# Designing an antibody against a Hymenobacter STAS domain-containing protein

Target, a STAS domain-containing protein from Hymenobacter: MLTVYCDQLPNSYLLILASERQATDPHALARALGRAGRSGKTSVWVDCSLLALADATPDTGLLLRAYHEAFAARGIEMVVAHASPELRQCLVGPRSKPGPALVDSLVDASNFKLLPALE

Starting Fv, with heavy chain (HC) and light chain (LC) each numbered sequentially: VH: QVQLQQSGADLVRPGASVKLSCTASGFTFTNYLMHWVKQRPEQGLEWIGRILPGNGDTKYAPKFQDKATLTADTSSNTAYLQLSSLTSEDTAVYYCGRGLFIDSWGQGTTLTVSS VL: DIVMTQSQKLMSTSVGDRVSITCKASQIIEIHVAWYQQKPGQSPKPLIYLRSYRHTGVPDRFTGSGSGTDFTLTINNVQSDDLADYFCLQTYSGTYTFGAGTKLELK

The predicted pose of the binder on its target:
Amino acid sequence: MLTVYCDQLPNSYLLILASERQATDPHALARALGRAGRSGKTSVWVDCSLLALADATPDTGLLLRAYHEAFAARGIEMVVAHASPELRQCLVGPRSKPGPALVDSLVDASNFKLLPALE
Amino acid sequence: QVQLQQSGADLVRPGASVKLSCTASGFTFTNYLMHWVKQRPEQGLEWIGRILPGNGDTKYAPKFQDKATLTADTSSNTAYLQLSSLTSEDTAVYYCGRGLFIDSWGQGTTLTVSS
Amino acid sequence: DIVMTQSQKLMSTSVGDRVSITCKASQIIEIHVAWYQQKPGQSPKPLIYLRSYRHTGVPDRFTGSGSGTDFTLTINNVQSDDLADYFCLQTYSGTYTFGAGTKLELK
Repeated sequence: MLTVYCDQLPNSYLLILASERQATDPHALARALGRAGRSGKTSVWVDCSLLALADATPDTGLLLRAYHEAFAARGIEMVVAHASPELRQCLVGPRSKPGPALVDSLVDASNFKLLPALE
Repeated sequence: QVQLQQSGADLVRPGASVKLSCTASGFTFTNYLMHWVKQRPEQGLEWIGRILPGNGDTKYAPKFQDKATLTADTSSNTAYLQLSSLTSEDTAVYYCGRGLFIDSWGQGTTLTVSS
Repeated sequence: DIVMTQSQKLMSTSVGDRVSITCKASQIIEIHVAWYQQKPGQSPKPLIYLRSYRHTGVPDRFTGSGSGTDFTLTINNVQSDDLADYFCLQTYSGTYTFGAGTKLELK
């Protein structure tokens, strides 16, 4: 099951997607993306390094793409790090305009702390 | 290919209980929400509730809190809707659906409650 | 609970027209609206999810739009095959709710 941890950096809103055995909120990512969009930050960073393949469903990829498009219309950039090959396929989709930026790691995120997603 | 195969039509008496089934294939059953939706003749769609089969977590619409029970069997990839204390108001077609956005639907099960 | 209101219960149209079916949420739901088509005797067919994403196989003459609370399903160049009931659904909260539906019929 997917849990989302959040942290605010000077210009970015950071989401860390993690596979957790006892996560109970199937809407955690949608809520976190909504909070990121309301944060006033100019970029949203999504780190998938703790996300197991089984939890990177097509719904996850679609939700990220939809928010990328909504953010782009408002001048907010989305960057996705450590996306599995399967998740990358969902994010770049053959029929879409450019998806979120895909990177191997968030090198500049080395000093952040994990925060639980709060609702 | 995603498929949701529902149990066949059922005729039951008032006051009884019934358990409708929805068997899933073509996806990892434990990772997708399974929804149930009611439609009475010439009426709209009513969301009953959903279950996450991987942990059994359920959510119900308030109207159905005391009427419906959702369960899932991960060994058979089958979601169940149990309806209790049946009345004529429970006569409807019942659909199962998959995912955050209900992007796949079963064929529906017609339930008739008649004396 | 979030109430989804489809104020038009019945709409009459002609083949070739553009039709807009509206749905209003009782609170801001961001982009979390889906649209379904249903013909008599059939399961609902997914059309649009997350406001504007077409489901696989849905013709591009179906488009979804809107902001915050006000959402629209637009059918361009209506075909006779498009005559059906149309339902919106909010997927924002943990307790999903459908609109009451809009029936599209031929003039």

All structures and binding outcomes here are computed predictions, not measurements.

## The LC and the target helix around Y67

Trial 1. HC F101 rests on target D59, and LC I31 on target A66 and Y67. Do HC F101Y and LC I31V improve on the start?

Result: No, predicted binding takes a large step backward. No reliable complex emerges, so contacts cannot show whether the added hydroxyl or the shorter side chain is responsible.

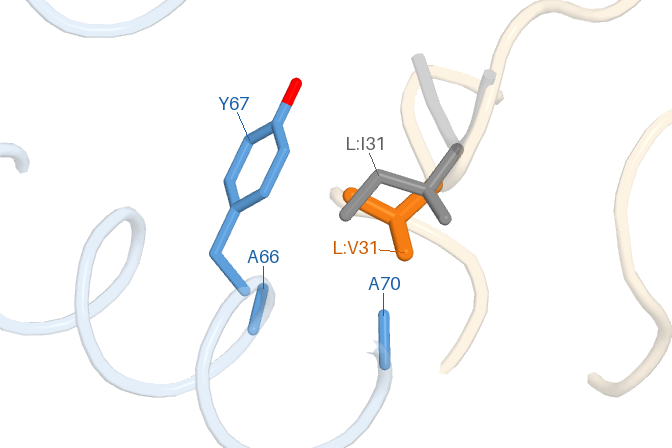
LC I31V beside target A66, Y67 and A70, with the old side chain gray, the new one orange and target residues blue. Each close-up shows one of several predicted models, with close polar atoms joined by dashes; the text follows the consensus of the predictions, so the two can differ.

Trial 2. LC E30 salt-bridges target R38 and hydrogen-bonds to target Y67. LC Y53 lies against target R65, A66 and E69, hydrogen-bonding to E69 and the R65 backbone. Do LC E30D and LC Y53K improve or spoil binding?

Result: They improve predicted binding, and this variant becomes the incumbent, the best design so far and the base for further changes. LC D30 keeps only the hydrogen bond, while LC K53 salt-bridges target E69. That pairing may outweigh repulsion from nearby target R65.

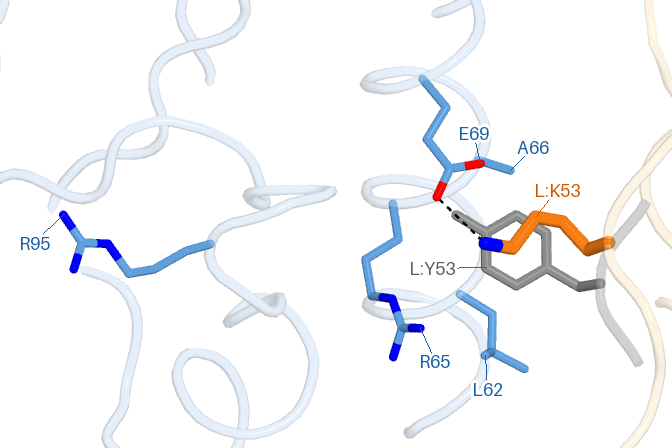
LC Y53K among target L62, R65, A66 and E69.

Trial 3. HC N31 touches target T57, and LC K53 pairs with target E69. Which way does affinity move with HC N31S and LC K53E?

Result: Downward, by prediction. HC S31 only grazes the target, and LC E53 touches target A66 but brings a negative charge near target E69. Repulsion is a plausible cause, though the serine may contribute.

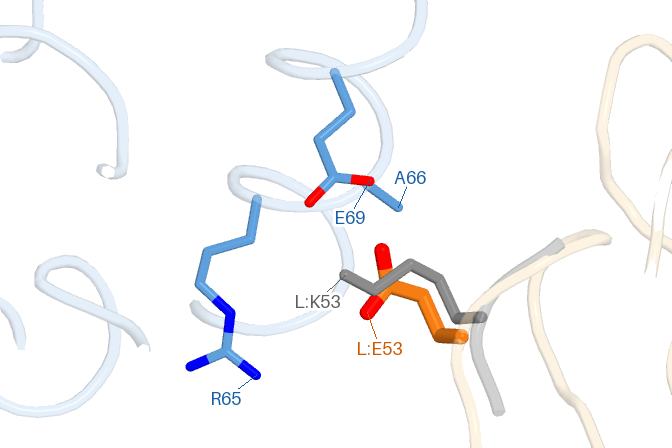
LC K53E near target R65, A66 and E69.

## The target loops around H27 and T57

Trial 4. HC D57 scarcely reaches target T24, and LC G94 just brushes target H27. Gain, loss or no change from HC D57N and LC G94E?

Result: A predicted gain, and both changes stay. HC N57 now sits against target T24, and HC L52 gains contact with target P26, while LC E94 remains marginal. Closer packing on this loop may explain the benefit.

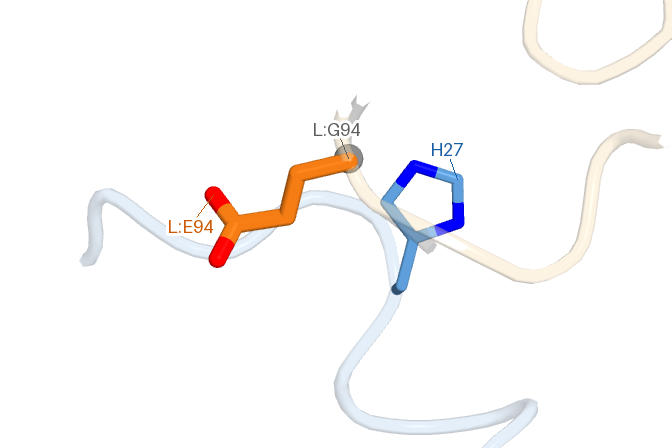
LC G94E near target H27.

Trial 5. HC T30 has no lasting target contact, and LC T91 grazes target H27. How do HC T30L and LC T91P affect recognition?

Result: Modelled recognition looks essentially the same, so the incumbent stands. HC L30 still lacks a steady partner. The LC P91 backbone hydrogen-bonds to target H27, a reminder that a new bond need not bring a net gain.

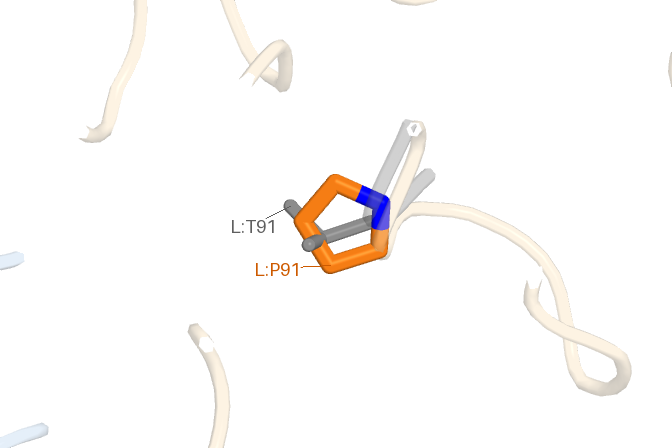
LC T91P, with no target residue close enough to draw.

Trial 6. HC R50 touches target P26. HC L100 nestles against target P26, H27 and D59, and its backbone hydrogen-bonds to that aspartate. Are HC R50K and HC L100I an improvement?

Result: No, the prediction is far worse, with no dependable binding arrangement. Isoleucine branches closer to the backbone than leucine and may fit poorly here, but the lysine could also be responsible.

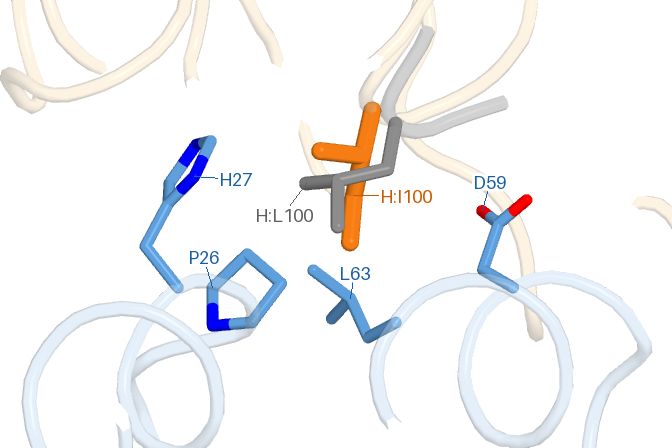
HC L100I among target P26, H27, D59 and L63.

Trial 7. HC N31 touches target T57 and hydrogen-bonds to the target A54 backbone, while LC Y49 leans on target L62. Do HC N31L and LC Y49F help or hurt?

Result: They seem to do neither in the prediction, and are dropped. Packing on target T57 and L62 survives, suggesting that the tyrosine hydroxyl is dispensable. The hydrogen bond and HC contacts with target T24, P26 and P58 disappear, at no evident net cost.

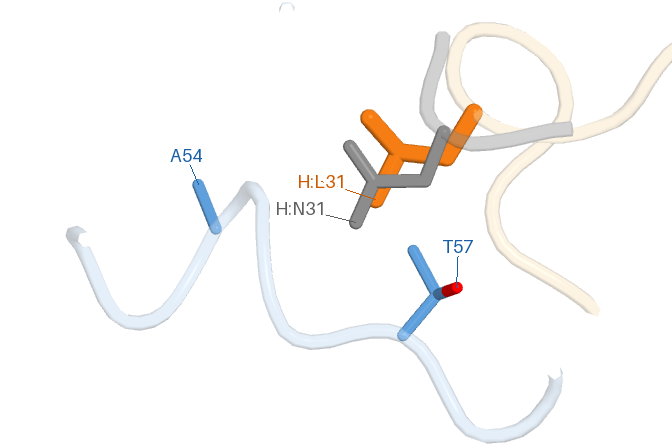
HC N31L beside target A54 and T57.

## The rim and centre of the interface

Trial 8. LC D30 hydrogen-bonds to target Y67, and LC T91 lightly touches target H27. Where does affinity go with LC D30N and LC T91S?

Result: Predicted affinity falls steeply, and the antibody cannot be placed reliably. Losing a negative charge near target R38 may matter, although this pair does not isolate it.

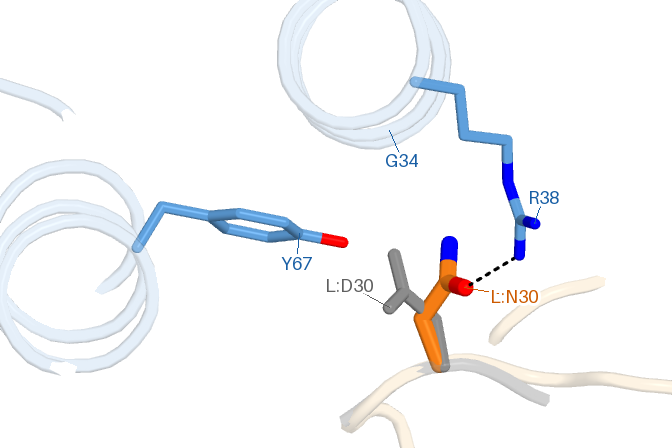
LC D30N near target G34, R38 and Y67.

Trial 9. HC L100 contacts target P26, H27 and D59, and LC I31 contacts target A66 and Y67. Gain, loss or no change from HC L100G and LC I31A?

Result: A large predicted loss, without a trustworthy complex. Both changes remove hydrophobic surface, and glycine may also loosen the loop.

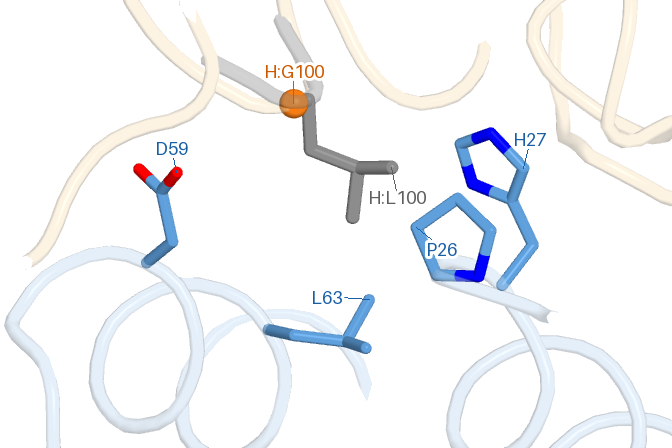
HC L100G among target P26, H27, D59 and L63.

Trial 10. HC L52 lies against target T24 and P26. What does HC L52N do to recognition?

Result: Computed recognition improves greatly, giving a new incumbent. HC N52 merely brushes target M1, so the contacts do not explain the gain. Perhaps a polar side chain suits this position better than a hydrophobic one.

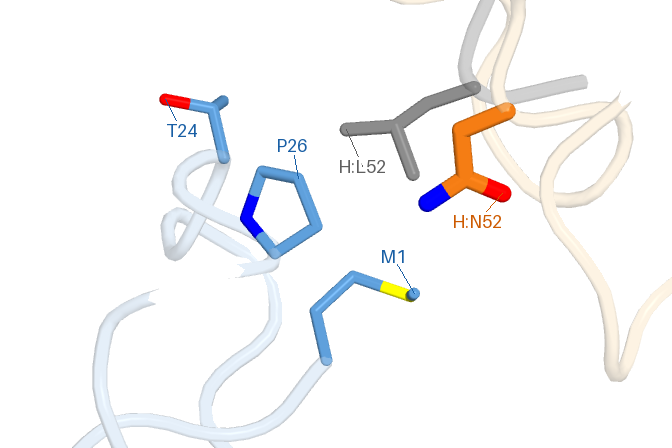
HC L52N near target M1, T24 and P26.

Trial 11. LC K53 salt-bridges target E69 while lying near target R65. Does restoring tyrosine with LC K53Y improve on the incumbent?

Result: No, it is a large predicted setback. LC Y53 covers target R65, A66 and E69 and hydrogen-bonds to the glutamate, but the salt bridge is gone. This single change suggests that positive charge is worth more here than broader packing, consistent with trial 3.

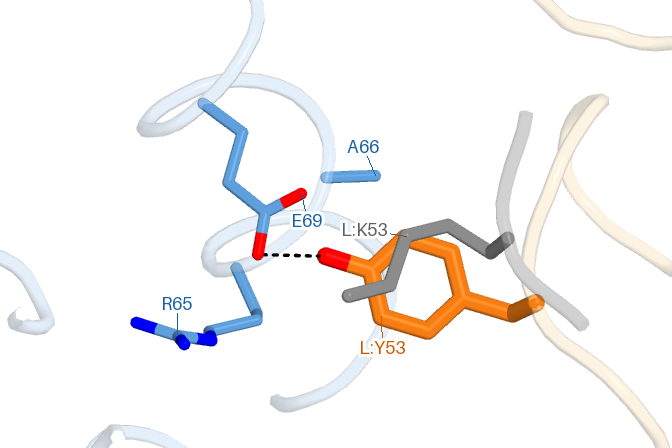
LC K53Y beside target R65, A66 and E69.

Trial 12. HC Y32 rests on target P58 and D59, and HC L100 on target P26, H27 and D59. Do HC Y32W and HC L100H improve or spoil binding?

Result: They are predicted to spoil it badly, leaving no credible bound structure. Tryptophan may be too bulky, or histidine a poor match for the space leucine fills.

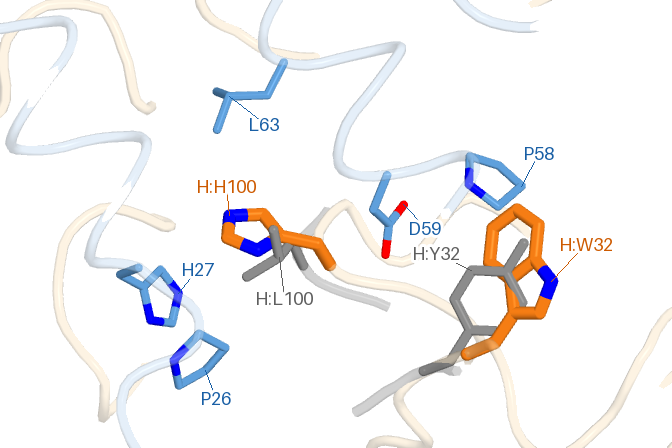
HC L100H and HC Y32W with target P26, H27, P58, D59 and L63.

Trial 13. LC Y96 both presses against target H27 and hydrogen-bonds to it. Which way does LC Y96N move affinity?

Result: Sharply downward in the model. LC N96 hardly reaches target H27, HC L100 also loses that contact, and HC F101 loses target L63. The tyrosine probably supports neighbouring HC packing as well as holding the histidine.

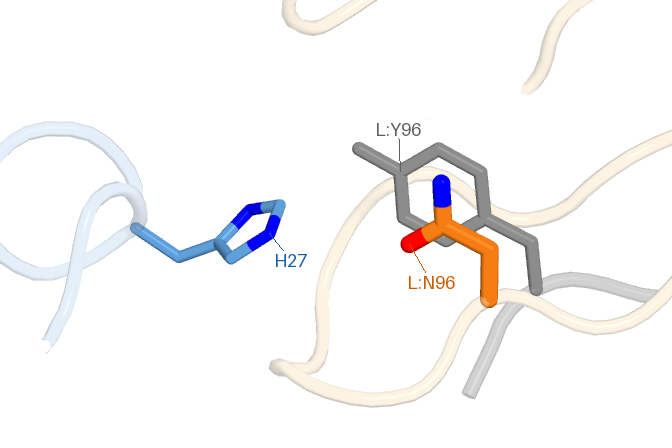
LC Y96N beside target H27.

## The flanks near target A66 and A54

Trial 14. LC L50 sits on target L63 and A66, while LC R51 skims target A70. Gain, loss or no change from LC L50D and LC R51S?

Result: A heavy predicted loss, with no reliable placement on the target. Burying aspartate against a hydrophobic patch is probably costly, though losing the arginine may matter too.

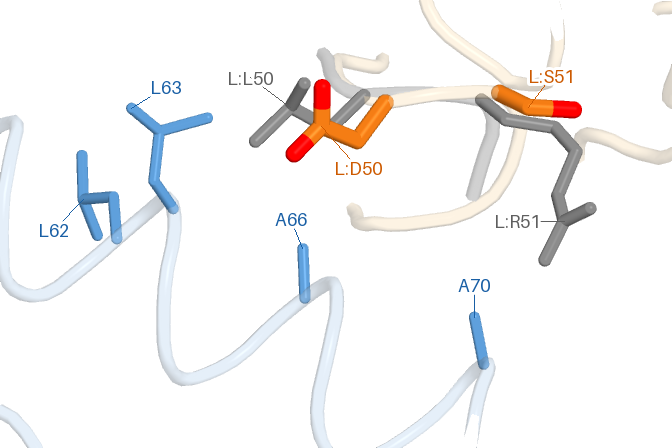
LC L50D and LC R51S, laid onto the earlier design's pose, with target L62, L63, A66 and A70.

Trial 15. HC N31 contacts target T57, and LC T91 grazes target H27. How does recognition respond to HC N31Y and LC T91A?

Result: Predicted recognition suffers. HC Y31 touches target A54 and T57, LC A91 stays marginal, and the LC Y92 backbone gains a hydrogen bond to target R31. However, HC F101 loses contact with target D59, which may outweigh the additions.

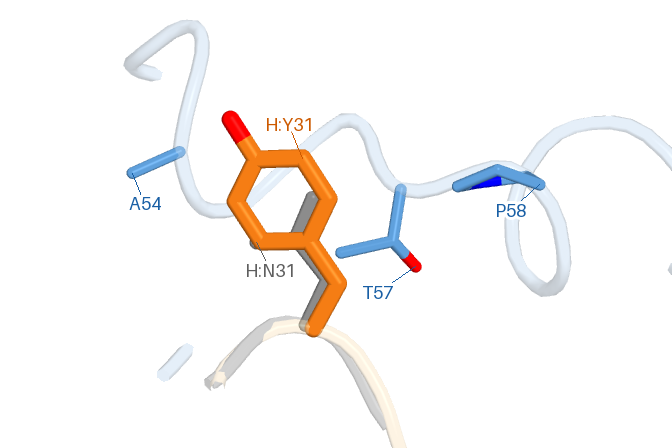
HC N31Y near target A54, T57 and P58.

Trial 16. HC G54 has no steady partner, while LC H32 touches target A30 and Y67 and hydrogen-bonds to the latter. Do HC G54R and LC H32D improve on the incumbent?

Result: Yes, predicted binding improves, and both are kept. HC R54 salt-bridges target D55, lies against target A54 and hydrogen-bonds to its backbone. LC D32 retains the bond to target Y67, and other LC residues gain contacts with target R31, A66 and A70. The new charge pair is a plausible contributor, but neither change is tested alone.

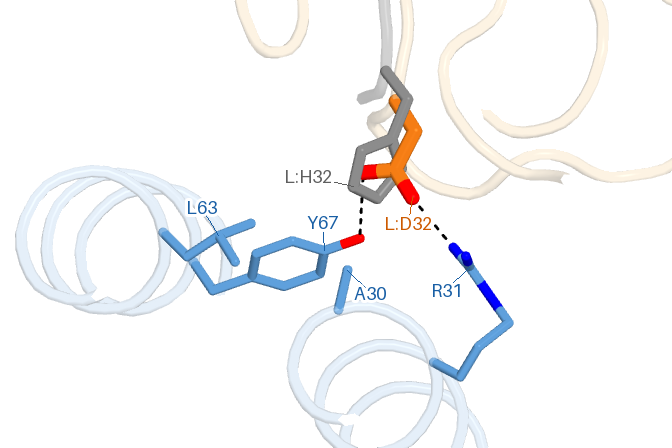
LC H32D among target A30, R31, L63 and Y67.

## The whole interface

The trial 16 design is the overall best and is predicted to bind far better than the start. It carries HC L52N, G54R and D57N, with LC E30D, H32D, Y53K and G94E.

Final sequence: VH: QVQLQQSGADLVRPGASVKLSCTASGFTFTNYLMHWVKQRPEQGLEWIGRINPRNGNTKYAPKFQDKATLTADTSSNTAYLQLSSLTSEDTAVYYCGRGLFIDSWGQGTTLTVSS VL: DIVMTQSQKLMSTSVGDRVSITCKASQIIDIDVAWYQQKPGQSPKPLIYLRSKRHTGVPDRFTGSGSGTDFTLTINNVQSDDLADYFCLQTYSETYTFGAGTKLELK

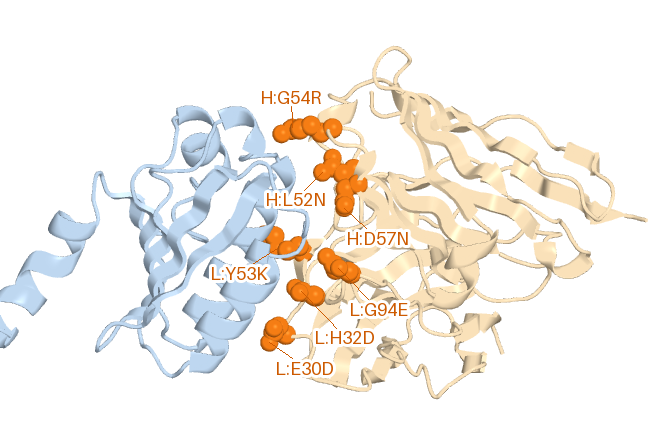
The final complex, with the target pale blue, the binder pale orange and side chains that differ from the start as orange spheres.

The predictions favor a hydrophobic and aromatic centre. HC L100 and LC Y96 hold target H27, HC Y32 and F101 meet target D59, and LC I31, Y49 and L50 line the target helix from L62 to A70.

Around that centre they favor complementary charges: LC K53 with target E69, HC R54 with target D55, and LC D30 with target R38, a salt bridge present in the final model. They also favor asparagine over leucine at HC 52 and retain a hydrogen-bonding partner for target Y67 at LC 32. The evidence is clearest for HC N52, LC K53 and LC Y96, each tested by a single change.

The predictions argue against shrinking LC Y96 or removing the positive charge at LC 53. On the weaker evidence of paired changes, they also discourage replacing HC L100, trimming LC I31, neutralising LC D30 or putting an acid at LC 50.